# Fitting a minibinder to a DUF4296 protein

The binder covered a largely helical surface of a DUF4296 domain-containing protein from a Flavobacteriaceae bacterium. There the target presented His37, Tyr85 and Phe89 beside a stretch running through Val72, Asn75 and Thr76, with Leu40, Asn44, Lys47 and Leu57 along another side. The 86-residue binder met it mainly with helices 3 and 4.

Target sequence: MRHFFVLSALLMLAACSQDRIAKPEPLMSEEQLINFHVDLAIINAAKTYAEVYYISLDSLYAFHGIDSLTFVKNNTYYASKSKQYTRIFEAVKSQLKAMEELDTLGLPQRLIDNKL

Starting binder: NKLIRFLRKVLEKVDDMSDDEIKKLIKILKRILKSLRKRGIISEDEYEAMSSMLDQIMENQDDIPEGLEMFLDILISLLEEAEENQ

Backbone model:
Amino acid sequence: MRHFFVLSALLMLAACSQDRIAKPEPLMSEEQLINFHVDLAIINAAKTYAEVYYISLDSLYAFHGIDSLTFVKNNTYYASKSKQYTRIFEAVKSQLKAMEELDTLGLPQRLIDNKL
Amino acid sequence: NKLIRFLRKVLEKVDDMSDDEIKKLIKILKRILKSLRKRGIISEDEYEAMSSMLDQIMENQDDIPEGLEMFLDILISLLEEAEENQ
Repeated sequence: MRHFFVLSALLMLAACSQDRIAKPEPLMSEEQLINFHVDLAIINAAKTYAEVYYISLDSLYAFHGIDSLTFVKNNTYYASKSKQYTRIFEAVKSQLKAMEELDTLGLPQRLIDNKL
Repeated sequence: NKLIRFLRKVLEKVDDMSDDEIKKLIKILKRILKSLRKRGIISEDEYEAMSSMLDQIMENQDDIPEGLEMFLDILISLLEEAEENQ
């Protein structure tokens, strides 16, 4: 009985200490993930209002130094950490609202400057 | 582009969906991912990561609609990138 209880407790501790989703390589920071999602949302909105300018998704990935698989894997990793992912979502929405309030709904200048 | 329009409509409604509608949506999204993999539109690695993301949203999120909004934005972007690159 005592050996079984000790064994069970050790298994529980090991399970609690493990990440369910392995850290991706490369690991994006929260800031990097937030910035990409903000830019993505702006580009998607610009497709509705784009009378003048459009940046391709390939260019967006290149600007951020990642590829689509890296982006997806990082989102899966952070989604396994619900409080952290909720914080990321809220930061994205907050930045988009701030841009709308300042009447800066156009493409970010850094994306315009880096288009070929 | 017909699938992209459907997903954008779902994105607009996700905040108003009931728990039962959310569960049905997740099943539909998993079927869509399997079809996209089979057609070669997304890679096997992208399929595995996206499918795992849906599982994590269901298991570990206090606000599943928020996680699904992030998921839908990603899925739409993958489909649009695939269209760009043919």

Structures and outcomes alike were computed, not measured, so every verdict on binding rests on a predicted interface. A script chose the replacements, and each mutant was made from and compared with the incumbent, the best design so far. Replaced residues always belong to the binder, and the residues they contact to the target.

## 1. Positions 49, 61 and 84

The first mutant had leucine in place of Ala49, arginine in place of Gln61 and aspartate in place of Glu84. Ala49 had rested on target Val72 and Lys73, Gln61 had grazed Ser82, and Glu84 had hydrogen-bonded to the Leu57 backbone.

It ranked far lower. Leu49 kept its neighbours, but Arg61 and Asp84 held no lasting contact, and helix 3 lost its links to target Ser68 and Leu69. The bulkier leucine may have displaced that helix, though no replacement was isolated.

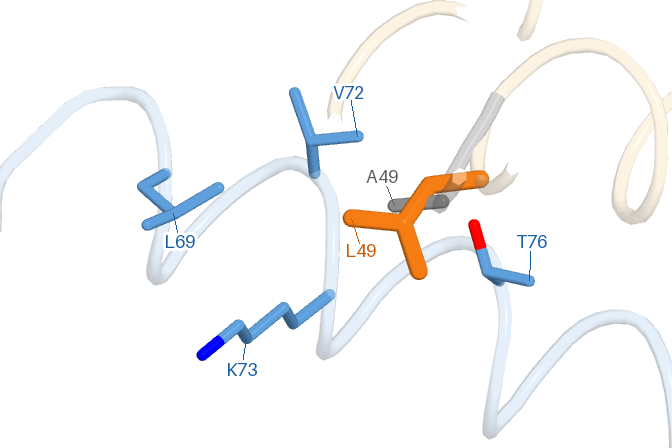
Leucine in place of Ala49 near target Leu69, Val72, Lys73 and Thr76, with the old side chain gray, the new one orange and target residues blue. Each close-up shows one of several predicted models, with close polar atoms joined by dashes; the text counts only contacts that most of the models share.

## 2. Position 76

Leucine went in place of Ile76, a helix 4 residue with no stable hold on the target.

Predicted affinity increased, and this mutant became the incumbent. Leu76 lay against target Asn44, while binder Arg8 bonded to that residue's backbone and binder Asp73 met Leu40. Leucine branches farther from the backbone and suits helices better, which probably helped it settle here.

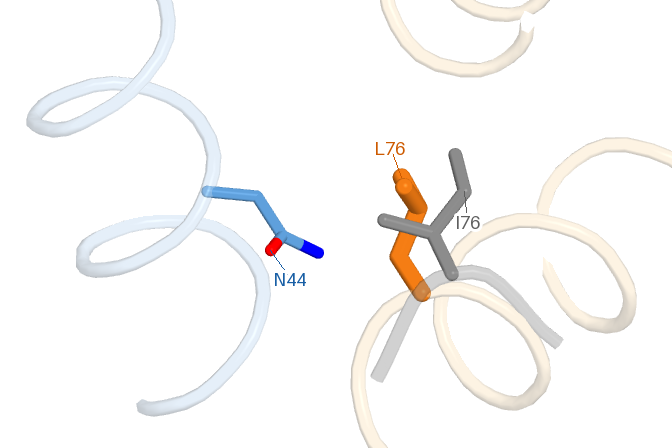
Leucine in place of Ile76 beside target Asn44.

## 3. Positions 12, 53 and 70

This mutant carried isoleucine in place of both Glu12 and Met53, and arginine in place of Met70. Glu12 had only brushed target Thr48, Met53 had covered Asn75, Thr76 and Tyr85, and Met70 had sat among His37, Tyr85 and Phe89.

The combination was predicted to be very harmful, and no reliable binding pose emerged. Burying arginine's charge among those rings was a plausible cause, but the other replacements may have contributed.

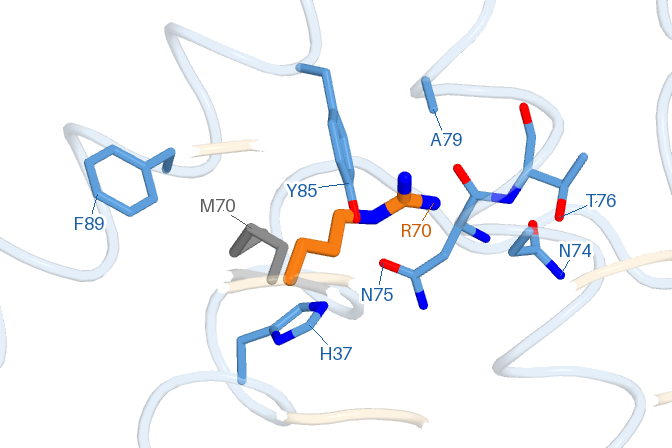
Arginine in place of Met70, laid onto the earlier pose, near target His37, Tyr85 and Phe89.

## 4. Positions 52, 73 and 76

Threonine came in place of Ser52, histidine in place of Asp73 and glutamate in place of Leu76. Ser52 had skimmed target Ile21 and Thr76, Asp73 had touched Leu40 and hydrogen-bonded to Asn44, and Leu76 had leaned on Asn44.

Predicted affinity decreased sharply. Yet Thr52 met target Thr76, His73 hydrogen-bonded to His37 and the Ala41 backbone, and Glu76 bonded to Asn44. Perhaps these did not repay the cost of stripping water from polar groups, or the loss of binder Glu69's salt bridge to target Lys93.

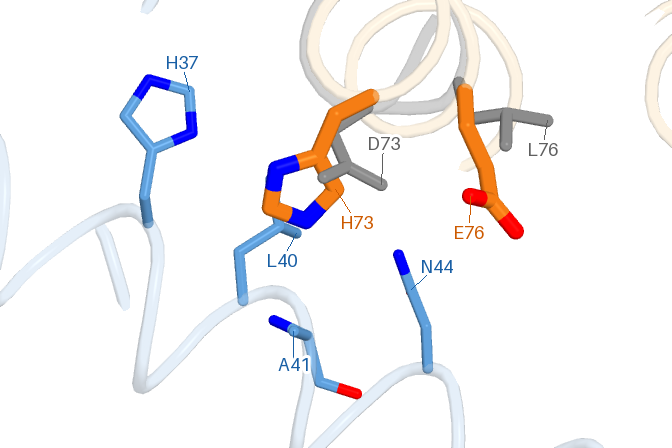
Histidine in place of Asp73 and glutamate in place of Leu76, near target His37, Leu40, Ala41 and Asn44.

## 5. Positions 60, 76 and 84

Next came alanine in place of Asn60, tryptophan in place of Leu76 and aspartate in place of Glu84. The outgoing residues had touched target Ser82, Asn44, and Ser56 and Leu57, respectively.

The mutant ranked much lower and could not be placed confidently on the target. Tryptophan may have been too bulky. Asp84 had now appeared in two large drops, suspicious but never tested alone.

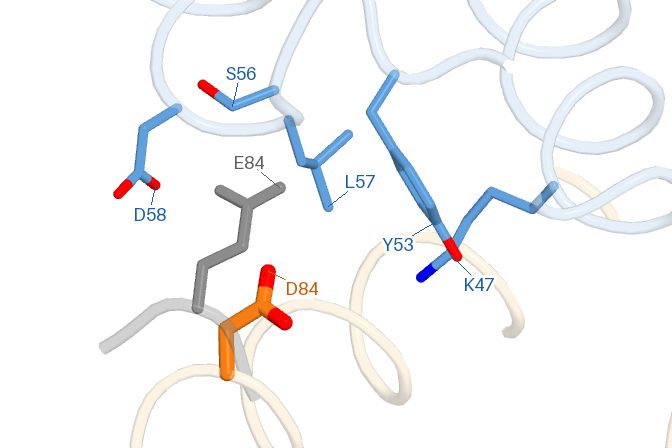
Aspartate in place of Glu84 near target Ser56, Leu57 and Asp58.

## 6. Positions 66, 70 and 78

Helix 4 received glutamine in place of Glu66, phenylalanine in place of Met70 and isoleucine in place of Leu78. Glu66 had lain on target Phe89, Met70 on His37, Tyr85 and Phe89, and Leu78 on Val72.

Ranking higher, this mutant took over as incumbent. Phe70 kept methionine's partners and also reached target Ile88 and Val92, Gln66 stayed on Phe89, and Ile78 hardly met the target. Fuller occupation of a hydrophobic pocket was an attractive explanation, although the gain belonged to the set.

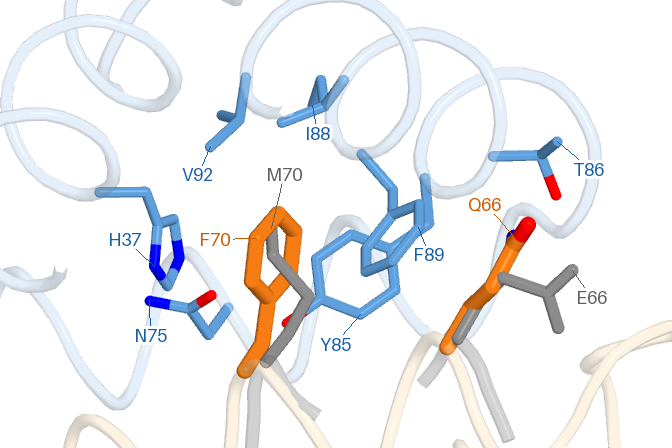
Phenylalanine in place of Met70 and glutamine in place of Glu66, near target His37, Tyr85, Ile88, Phe89 and Val92.

## 7. Position 77

Asparagine was put in place of Ser77, which nestled against target Leu40 and Leu57.

Predicted affinity decreased steeply. Asn77 touched the same leucines, so the contacts alone did not explain it. A larger polar amide may have fitted poorly in that close, greasy spot.

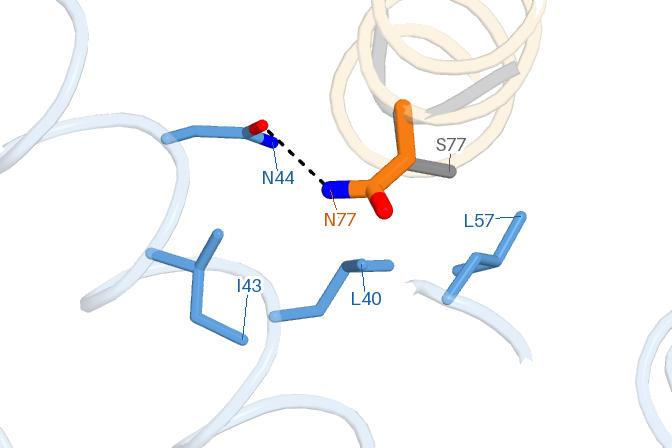
Asparagine in place of Ser77 near target Leu40 and Leu57.

## 8. Position 80

Aspartate in place of Glu80 shortened a side chain that lay along target Lys47.

The replacement was predicted to be harmless, and the incumbent stayed. Asp80 still reached Lys47, suggesting that either acid could sit beside the flexible lysine.

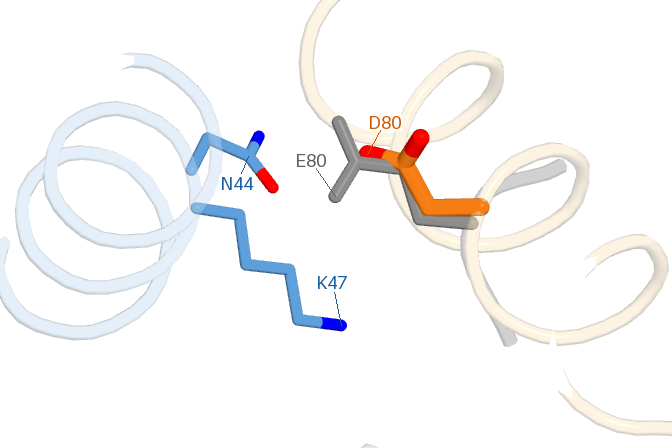
Aspartate in place of Glu80 near target Asn44 and Lys47.

## 9. Position 70

Valine was tried in place of Phe70, whose ring lay among target His37, Tyr85, Ile88, Phe89 and Val92.

This mutant ranked far lower, with no dependable pose. Valine is hydrophobic but short, and presumably left the pocket underfilled. As a lone replacement, it showed how heavily the modelled interface relied on this position.

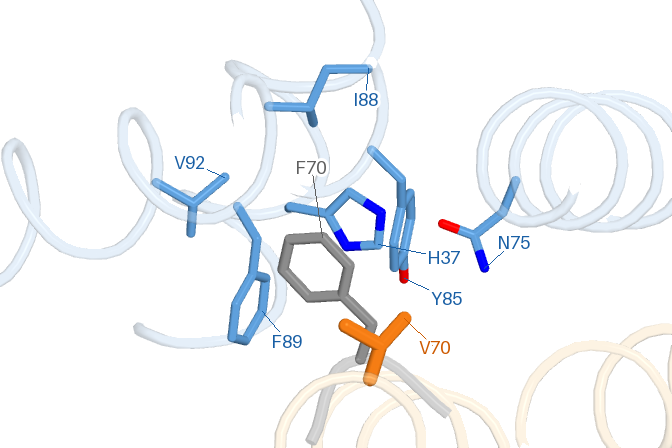
Valine in place of Phe70 among target His37, Tyr85, Ile88, Phe89 and Val92.

## 10. Position 53

Leucine went in place of Met53, which rested on target Asn75 and Thr76.

Predicted affinity was essentially unchanged, and methionine was retained. Leu53 covered the same residues, so a similarly sized hydrophobic side chain apparently sufficed.

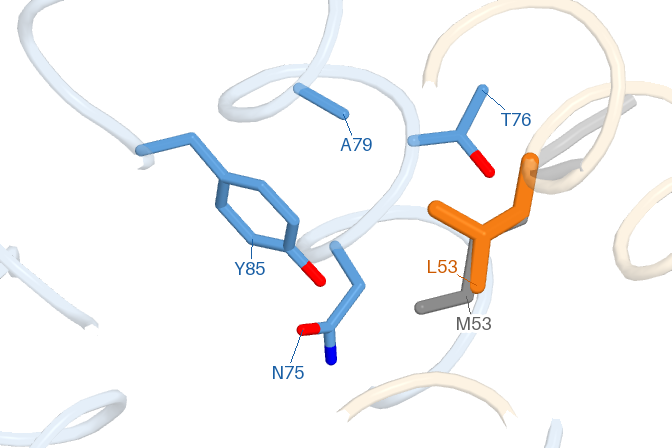
Leucine in place of Met53 near target Asn75 and Thr76.

## 11. Position 70

Tyrosine in place of Phe70 added a hydroxyl to the ring in the pocket around target Tyr85 and Phe89.

The mutant ranked about level and was not adopted. Tyr70 kept all the ring's partners except target Ile88. Bulk and shape seemed to matter more than the hydroxyl.

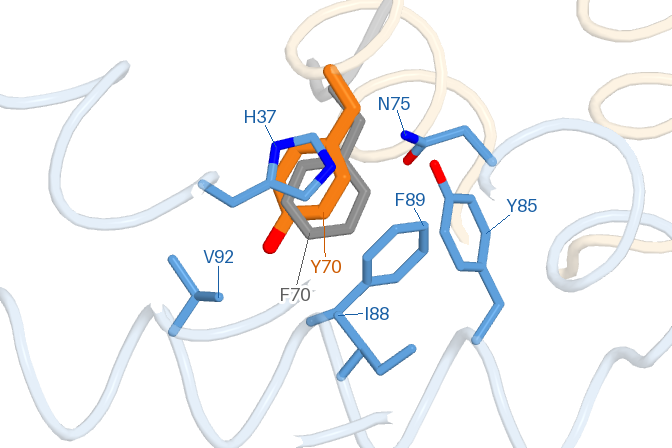
Tyrosine in place of Phe70 among target His37, Tyr85, Phe89 and Val92.

## 12. Positions 46, 62 and 69

This mutant had aspartate in place of Glu46, asparagine in place of Asp62 and valine in place of Glu69. Glu46 had hydrogen-bonded to target Ser68, Asp62 had a backbone hydrogen bond with Ser82, and Glu69 had touched Phe89 and paired with Lys93.

Together they were predicted to be harmless, leaving the incumbent standing. All those contacts faded or vanished. Exposed polar links compete with water, so they may have been worth little.

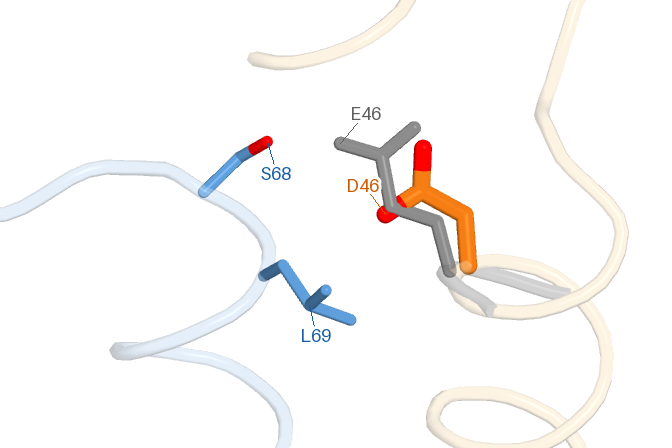
Aspartate in place of Glu46 near target Ser68 and Leu69.

## 13. Positions 52, 56 and 63

Glutamate came in place of Ser52, valine in place of Gln56 and isoleucine in place of Asp63. Ser52 had just grazed the target, Gln56 had lain on Ile21, Ala79 and Ser80, and Asp63, in a loop, had no persistent partner.

The set was predicted to be helpful and became the incumbent. Glu52 remained peripheral, Val56 added target Thr76 to its neighbours, and Ile63 settled on Ser82 and Tyr85. Extra nonpolar burial was the likely benefit, though the individual shares were unknown.

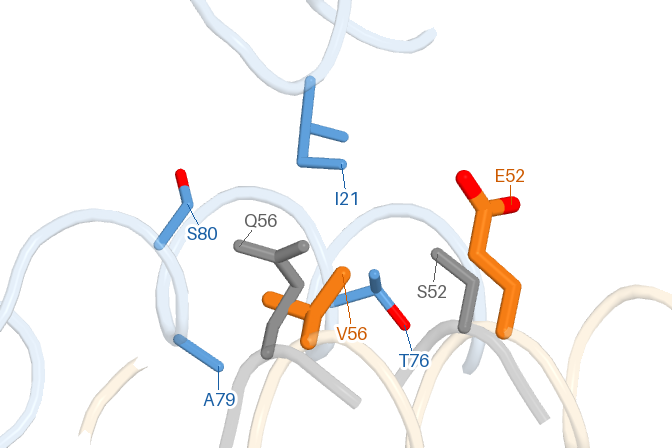
Valine in place of Gln56 and glutamate in place of Ser52, near target Ile21, Thr76, Ala79 and Ser80.

## 14. Position 56

Glutamate was put in place of Val56, which contacted target Ile21, Thr76, Ala79 and Ser80.

The ranking scarcely moved, so valine stayed. Glu56 kept those neighbours and formed a salt bridge to target Arg20, but binder Glu59 lost its own. One ion pair had apparently been traded for another, and valine itself was not essential.

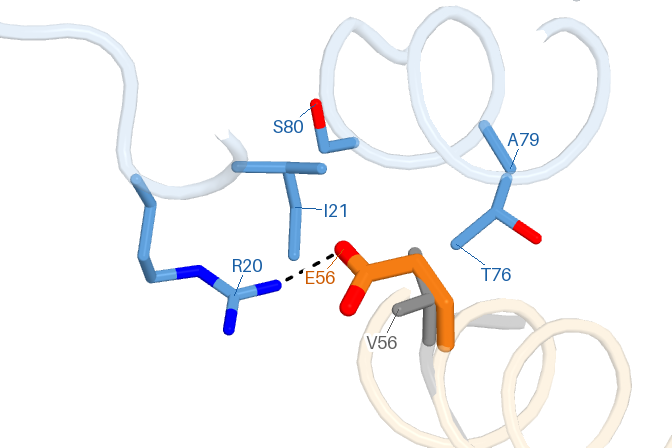
Glutamate in place of Val56 near target Arg20, Ile21, Thr76, Ala79 and Ser80.

## 15. Positions 53, 56 and 76

Asparagine went in place of Met53, Val56 and Leu76. Met53 had covered target Val72 and Asn75, Val56 had sat between Ile21 and Ser80, and Leu76 by now only brushed Asn44.

Predicted affinity decreased. Asn53 shifted to target Thr76, Asn56 bonded to that residue's backbone but lost Ile21, and Asn76 bonded to Asn44. The new hydrogen bonds probably did not offset the lost nonpolar packing and asparagine's poor fit in helices.

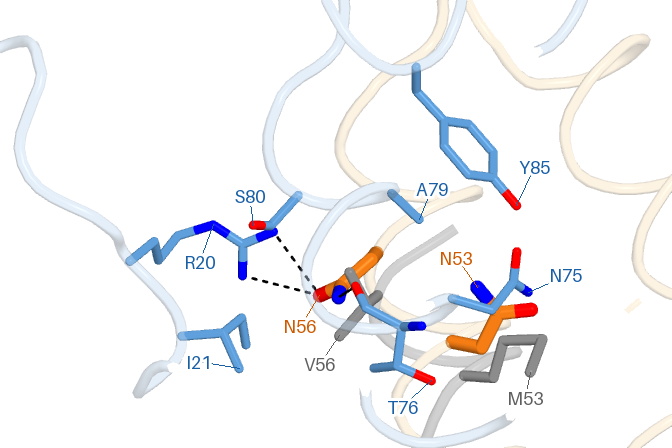
Asparagine in place of Val56 and Met53, near target Ile21, Asn75, Thr76 and Ala79.

## 16. Positions 8, 46 and 66

This mutant carried methionine in place of Arg8, valine in place of Glu46 and phenylalanine in place of Gln66. Arg8 had hydrogen-bonded to target Thr48 and Glu46 to Ser68, while Gln66 had leaned on Phe89.

It ranked alongside the incumbent, which was kept. Met8 and Val46 made only glancing contact, and Phe66 spread over target Thr86 and Phe89. Either these edge positions mattered little or gains and losses cancelled.

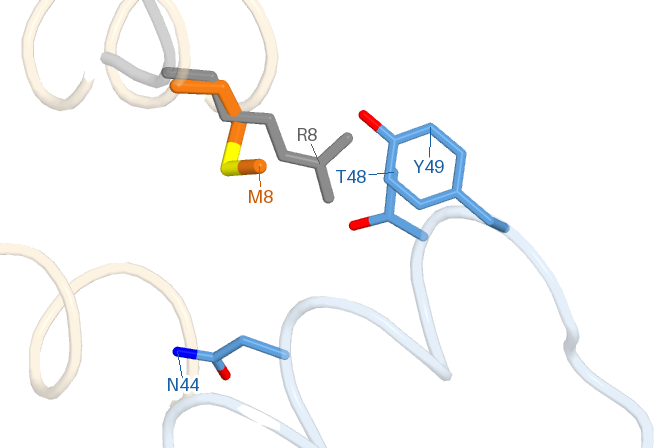
Methionine in place of Arg8 near target Asn44, Thr48 and Tyr49.

## What the target wants

The best design was mutant 13, which carried Glu52, Val56, Ile63, Gln66, Phe70, Leu76 and Ile78. It ranked far higher than the start, with a confidently predicted interface.

Final binder: NKLIRFLRKVLEKVDDMSDDEIKKLIKILKRILKSLRKRGIISEDEYEAMSEMLDVIMENQDIIPQGLEFFLDILLSILEEAEENQ

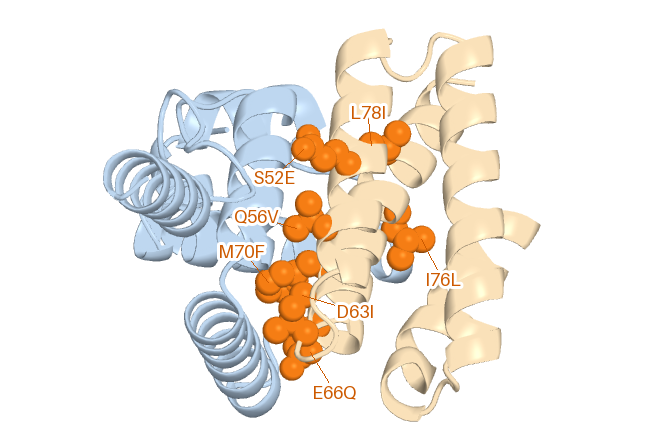
The final complex, with the target pale blue, the binder pale orange and side chains that differ from the start as orange spheres.

The predictions favored a large side chain at binder position 70, ideally phenylalanine or tyrosine, in the pocket lined by target His37, Tyr85, Phe89 and Val92. They preferred serine to asparagine at 77, against target Leu40 and Leu57, and leucine to isoleucine at 76, near Asn44. Methionine or leucine served at 53, over target Asn75, and valine or glutamate at 56, beside Ile21. Isoleucine at 63, on target Tyr85, belonged to a favored set. Position 80 accepted either acid, and the polar links from 8, 46 and 69 looked dispensable.

The clearest things to avoid were valine at 70 and asparagine at 77. Arginine at 70, aspartate at 84, and polar or very bulky residues at 76 appeared only in disfavored combinations, so they warranted caution. Overall, the predictions rewarded close nonpolar fit more consistently than added hydrogen bonds or salt bridges.